Designing a nanobody against a Natronococcus DUF7344 protein

The target is a DUF7344 domain-containing protein from Natronococcus: MGSENYTVSVSHRSDEILSSLSNTQRRRVMLYLQQEGPASKSEIAHQLITWKYDSHSDEISDKAVKRVKMNLHHKHLPELKDAGLVEYDRRSEMVLVRDLPELAELCLDHCESADLPS

The starting nanobody, numbered sequentially like the target: EVQLVESGGGLVQPGGSLRLSCAASGRTFSELSFGWFRQAPGKGRELVASIHRRGGRTYYPDSVEGRFTISRDNAKRMVYLQMNSLRAEDTAVYYCAAFERTKRGSFEIYWGQGTQVTVSS

Backbone model:
């Protein structure tokens, strides 16, 4: 009885993790947080823009930053949070990783060369 | 278990300068990243500067870039925030925070108790 419920819960947990990481932008968020530690939404958005357009771009428009911030706030961070991959620090709203599941780490490690420049 | 004590806050006129200090105690100072945050009444804590571990990369939001400078002294176990060209909107309690890596990609945030900065004419 309890064993069957445990097995179903483990399968759903894996589905949640894999689903949340099936998007390049969400994987880039996780990779950034792994490397740099806690970050604000603005810092994360700036990095996502840098990876998307060009690390040497002299001009990243306010409009592009705002759009990426809205997608991050309404879509990507909620999905990562719901999957238990990130938390918001209550006092500062900094985004951080507190307990990275091994499955998530393996996925991120595998995809890193394709997801990140250089 | 990192403990942080801020100092250097006070009253200053617009256009003035202040230097905040944060003394960090605990283990391996050089492995910590640090941030300065500020909190105005009724608002959350806003990051105003961060410095990566081992004297690394810095980050500033647009609101303070060019006016604020974060630095660290590993030998003295101190973190500093130089604030220049202060404006009334910079009035807040300023907090030092340390980011400690606990395992692969995981972090904890430690907070100081804060120091008041008031910019008024």
């Amino acid at each position: 009885m309890g064993s069957e419920n445990y097995t179903v819960s483990v399968s759903h947990r894996s589905d949640e993790i894999l689903s949340s990481l099936s998007n390049t932008q969400r994987r880039r968020v996780m990779l950034y947080l792994q490397q740099e530690g806690p970050a604000s939404k603005s810092e994360i958005a700036h990095q996502l823009i840098t990876w998307k357009y060009d690390s040497h771009s002299d001009e990243i428009s306010d409009k592009a930053v705002k759009r990426v911030k809205m997608n991050l706030h309404h879509k990507h961070l909620p999905e990562l949070k719901d999957a238990g991959l990130v938390e918001y620090d209550r006092r500062s709203e900094m985004v951080l990783v507190r307990d990275l599941p091994e499955l998530a780490e393996l996925c991120l490690d595998h995809c890193e060369s394709a997801d990140l420049p250089s | 278990e990192v403990q942080l004590v801020e100092s250097g806050g006070g009253l200053v006129q617009p256009g003035g300068s202040l230097r905040l200090s944060c003394a960090a105690s605990g283990r391996t100072f050089s492995e910590l990243s640090f941030g300065w945050f500020r909190q105005a009444p009724g608002k959350g804590r806003e990051l105003v500067a961060s410095i990566h571990r081992r004297g690394g990369r810095t980050y500033y939001p647009d609101s303070v870039e060019g006016r604020f400078t974060i630095s660290r002294d590993n030998a003295k176990r101190m973190v500093y925030l130089q604030m220049n060209s202060l404006r009334a909107e910079d009035t807040a309690v300023y907090y030092c925070a340390a980011f400690e890596r606990t395992k692969r990609g995981s972090f904890e945030i430690y907070w100081g108790q804060g120091t008041q900065v008031t910019v008024s004419s």

Every structure and binding outcome here is computed rather than measured.

What is your best estimate: does R104Y strengthen, weaken or preserve binding? It weakens it greatly, by this prediction. In the template, our best design so far, Arg104 of the binder's CDR3 packs against the target's helical Glu105 and forms a salt bridge with it. Tyrosine lacks the positive charge, which may matter, but the mutant has no reliable pose to inspect.

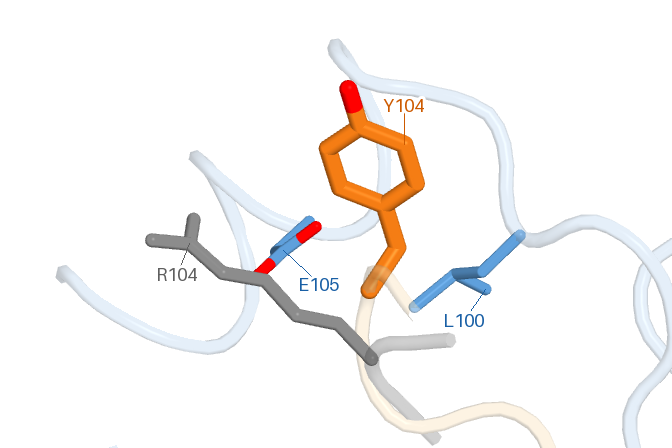
R104Y beside target Leu100 and Glu105, with the old side chain gray, the new one orange and target residues blue. Throughout, dashed lines are the polar contacts of just the one model drawn; the text counts only contacts that most of the models share.

Where does H52K stand relative to the template? Ahead, in predicted binding. The binder's His52, in CDR2, rests against target Glu36. Lysine keeps that contact and adds a salt bridge to target Glu43, so a long, positive side chain seems to suit these acidic helical residues. This mutant becomes the template.

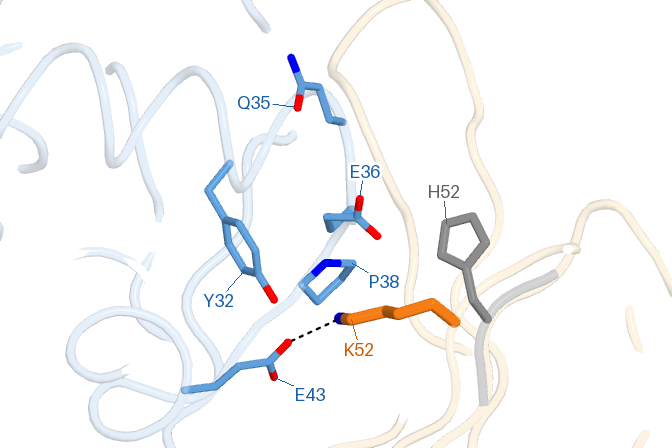
H52K with target Tyr32, Gln35, Glu36, Pro38 and Glu43.

What's the verdict on E108D? Unfavorable: weaker predicted binding. Either acid at this CDR3 position pairs with target Arg98. With aspartate, binder Arg104 gains a hydrogen bond to the backbone of target Leu100, but binder Ile109 leaves target Leu96. Perhaps the shorter side chain keeps its salt bridge only by shifting the loop.

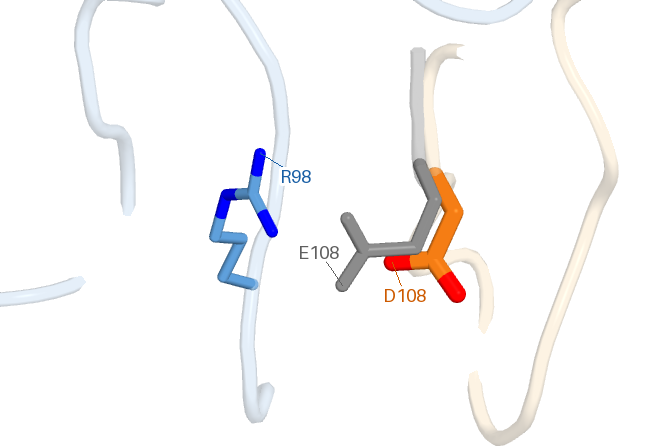
E108D with target Arg98.

Would you expect R104H to strengthen, weaken or preserve binding? The prediction is that it weakens it. In this template, binder Arg104 forms salt bridges with target Glu105 and Asp109. Histidine, shorter and mostly neutral, offers just a hydrogen bond to Glu105, which probably compensates poorly. Binder Lys52 also loses its packing on target Glu36.

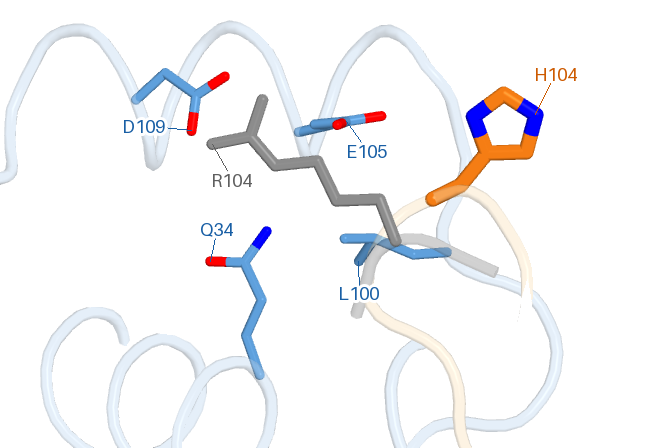
R104H with target Gln34, Leu100, Glu105 and Asp109.

Where would you place F107V against the template? Far behind, as modelled. The binder's Phe107, in CDR3, lies against the target loop at Gly37 and Pro38, while its backbone hydrogen-bonds to that of target Val97. The mutant yields no dependable pose, but valine is plausibly too small to replace the ring.

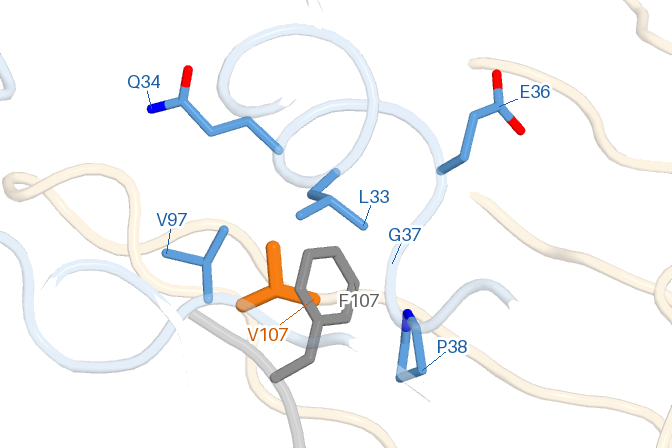
F107V with target Leu33, Gln34, Glu36, Gly37, Pro38 and Val97.

And the verdict on S50N? Unfavorable, with binding predicted to weaken. The binder's Ser50, in CDR2, only grazes target Glu43, and asparagine merely brushes Glu43 and Pro38. Binder Arg104 picks up packing on target Glu102. These contacts do not explain the loss.

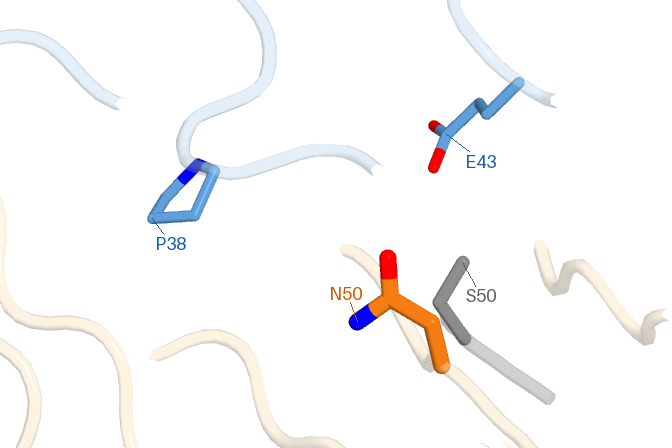
S50N with target Pro38 and Glu43.

Does F99T strengthen, weaken or preserve binding? It weakens it sharply, by this estimate. The binder's Phe99, in CDR3, spans target Pro38 and Met94, whereas threonine reaches only Pro38. Binder Leu47 also trades target Met94 for Ser40. A small polar residue apparently leaves this hydrophobic patch poorly covered.

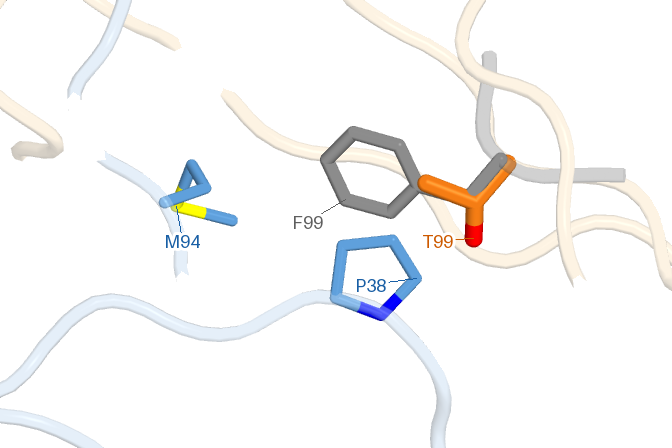
F99T with target Pro38 and Met94.

How does S50P compare with the template? It falls far behind in predicted binding. Serine's light touch on target Glu43 disappears and the pose shifts. The binder gains contacts with target Gln34, Glu36 and Pro38, but its framework Phe37 loses packing on target Ser92, and its Arg45 loses a backbone hydrogen bond to target Arg91. Proline may distort the binder's backbone here.

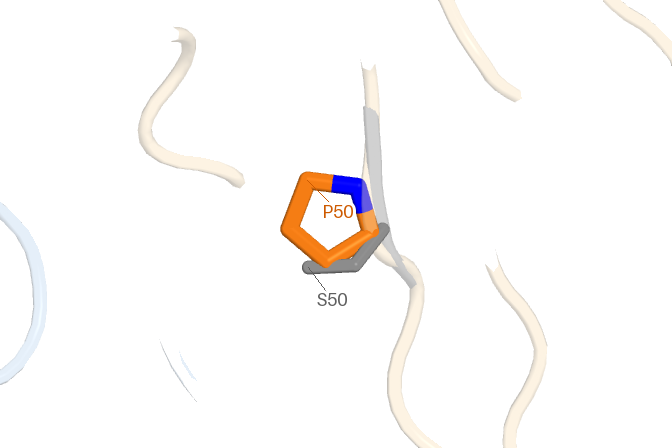
S50P, with the old binder laid onto the new pose and no target residue near enough to draw.

What's your verdict on F107W? Favorable: stronger predicted binding. Tryptophan keeps phenylalanine's contacts with target Gly37, Pro38 and Val97, adds packing on Glu36, and hydrogen-bonds to the backbone at Leu33 and Gln34. Its larger ring and NH donor seem well matched to this helix end, although binder Lys52 stops packing on target Glu36. This mutant is the new template.

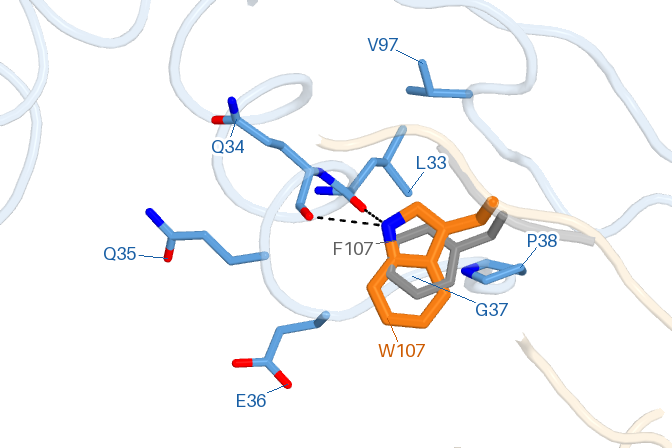
F107W with target Leu33, Gln34, Glu36, Gly37, Pro38 and Val97.

Will I109L strengthen, weaken or preserve binding? It roughly preserves it, by this estimate, and the template stays. The binder's Ile109, in CDR3, packs against target Pro38, Asp89 and Leu96, while leucine retains only Asp89. The lost contacts cost little, suggesting some tolerance for shape here.

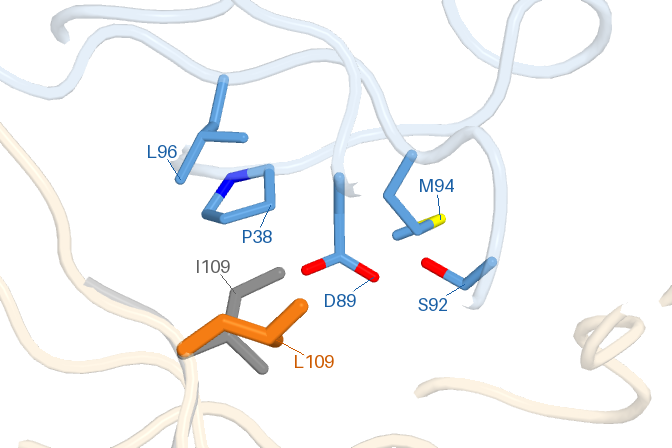
I109L with target Pro38, Asp89, Met94 and Leu96.

Where does R104H stand against the present template? About level, as predicted, so it is not adopted. Here binder Arg104 bridges to target Glu105 but not Asp109. Histidine packs on Glu105 and hydrogen-bonds to it and to target Gln34, while binder Lys52 regains target Glu36. With less to lose and more gained than before, the exchange may come out even.

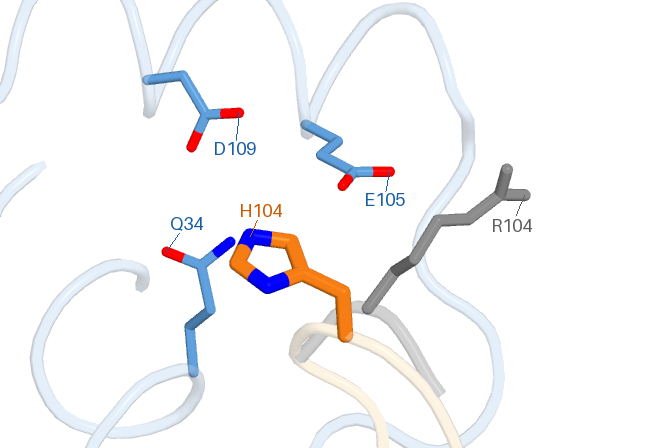
R104H with target Gln34, Glu105 and Asp109.

What's the verdict on G105A? Indifferent: no real shift in predicted binding, and the template stays. The binder's Gly105, in CDR3, skims target Gln34, Val97 and Leu100. Alanine packs on Gln34, but binder Arg104 loses packing on target Glu105, and binder Ser106 loses its hydrogen bond to the backbone of target Leu100. Gain and loss may cancel.

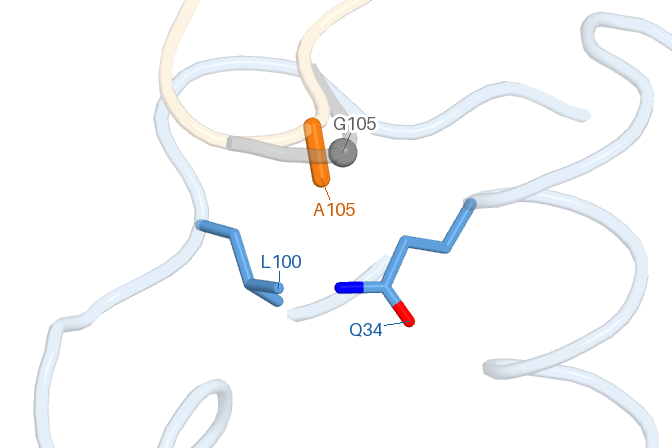
G105A with target Gln34 and Leu100.

What would you estimate W107K does to binding? It weakens it severely, by this prediction, and no trustworthy pose emerges. Lysine can donate hydrogen bonds, but lacks the flat face that the binder's tryptophan lays against target Glu36, Gly37 and Pro38. Together with valine's result, this points to a need for an aromatic ring.

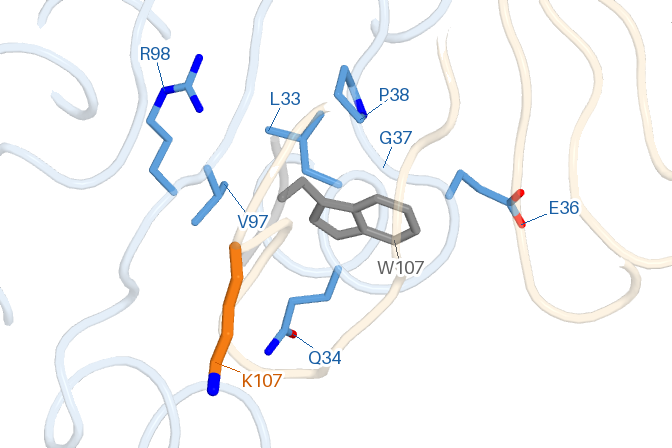
W107K with target Leu33, Gln34, Glu36, Gly37, Pro38, Val97 and Arg98.

Where does R57I stand relative to the template? About level in modelled binding, so it is not carried forward. The binder's Arg57, in CDR2, forms a salt bridge with target Glu36, and isoleucine makes no lasting contact. That bridge evidently adds little, perhaps because water competes for the charges.

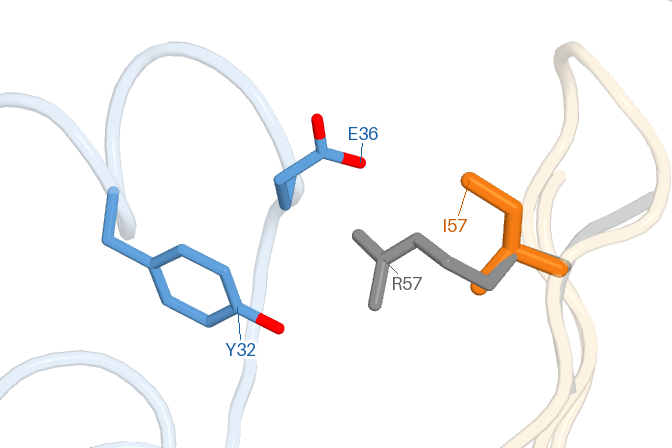
R57I with target Tyr32 and Glu36.

And the verdict on G105S? Favorable: binding is predicted to strengthen. Where glycine made only glancing contact, serine hydrogen-bonds to target Gln34 and Glu105, packs on Leu100 and Glu105, and pairs its backbone with those of Asp99 and Leu100. Nearby contacts rearrange too, with binder Arg101 reaching the backbone of target Gln34. Since alanine gave no gain, the hydroxyl probably makes the difference. This mutant becomes the template.

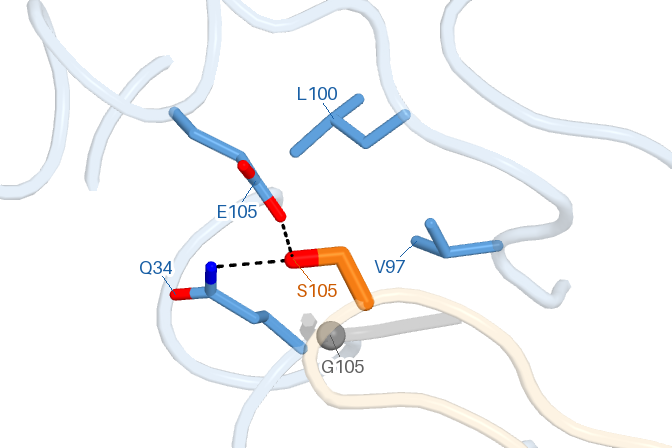
G105S with target Gln34, Val97, Leu100 and Glu105.

Does R104Y strengthen, weaken or preserve binding on this template? It weakens it, by this estimate. Binder Arg104 now bridges to target Glu105 and Asp109, whereas tyrosine only packs on Glu105. Binder Ser105 also loses its hydrogen bonds to target Asp99, Leu100 and Glu105, suggesting that arginine helps hold its neighbor in place.

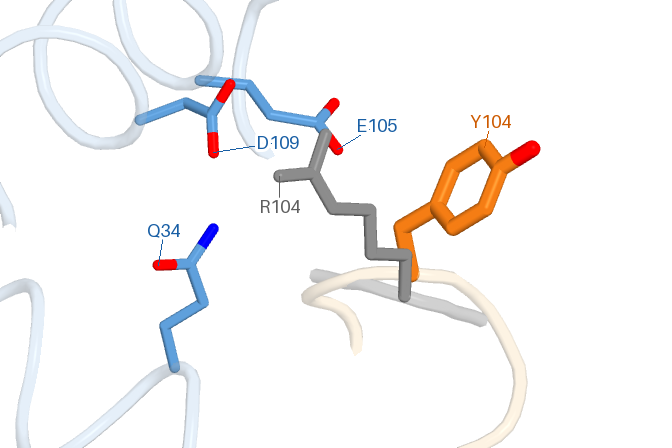
R104Y with target Gln34, Glu105 and Asp109.

Where would you put R104F relative to the template? Behind it, in predicted binding. Phenylalanine gives up arginine's salt bridges and finds no stable contact. Binder Ser105 loses its backbone pairing with target Asp99 and Leu100, and binder Arg101 lets go of target Gln34. A nonpolar ring seems ill suited to this acidic surface.

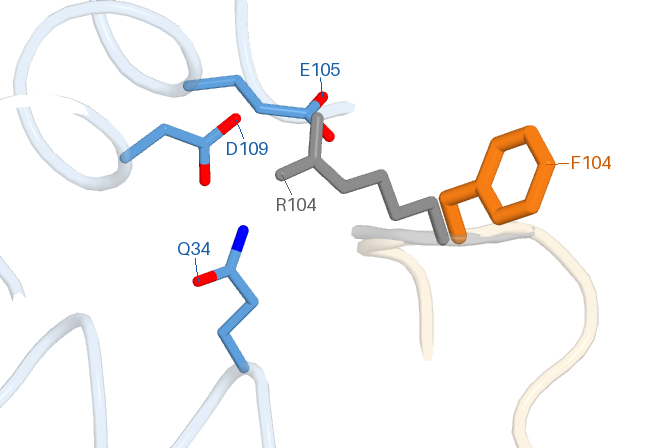
R104F with target Gln34, Glu105 and Asp109.

The best design overall carries H52K/G105S/F107W. It has a confidently modelled interface and is predicted to bind far better than the start: EVQLVESGGGLVQPGGSLRLSCAASGRTFSELSFGWFRQAPGKGRELVASIKRRGGRTYYPDSVEGRFTISRDNAKRMVYLQMNSLRAEDTAVYYCAAFERTKRSSWEIYWGQGTQVTVSS

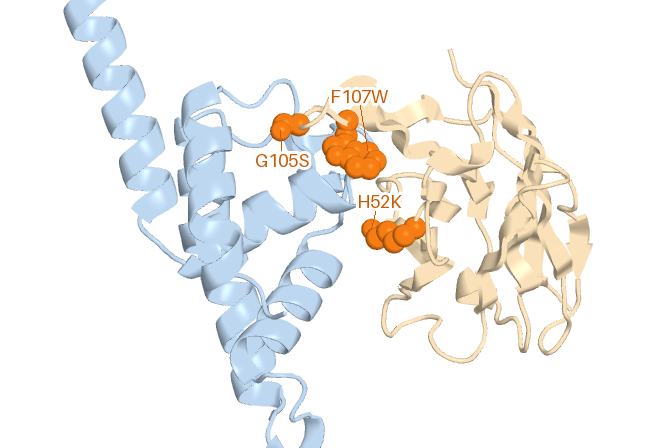
The final complex, with the target pale blue, the binder pale orange and side chains that differ from the start as orange spheres.

So what does this target want? The predictions favor aromatic rings in CDR3: tryptophan at binder position 107, against target Leu33 through Pro38, and phenylalanine at 99, across target Pro38 and Met94. They favor serine at binder 105, hydrogen-bonding to target Gln34 and Glu105. They also favor matched charges, with binder Lys52 facing target Glu43, binder Arg104 facing target Glu105 and Asp109, and binder Glu108 facing target Arg98. The binder's framework Phe37, Arg45 and Trp111 cover the target's Arg91, Ser92 and Met94, though none of the three was varied.

Binder positions 57 and 109 each tolerate the change tried, and histidine at 104 holds level on only one template. The predictions argue against valine or lysine at binder 107, threonine at 99, tyrosine or phenylalanine at 104, aspartate at 108, and asparagine or proline in place of the binder's Ser50.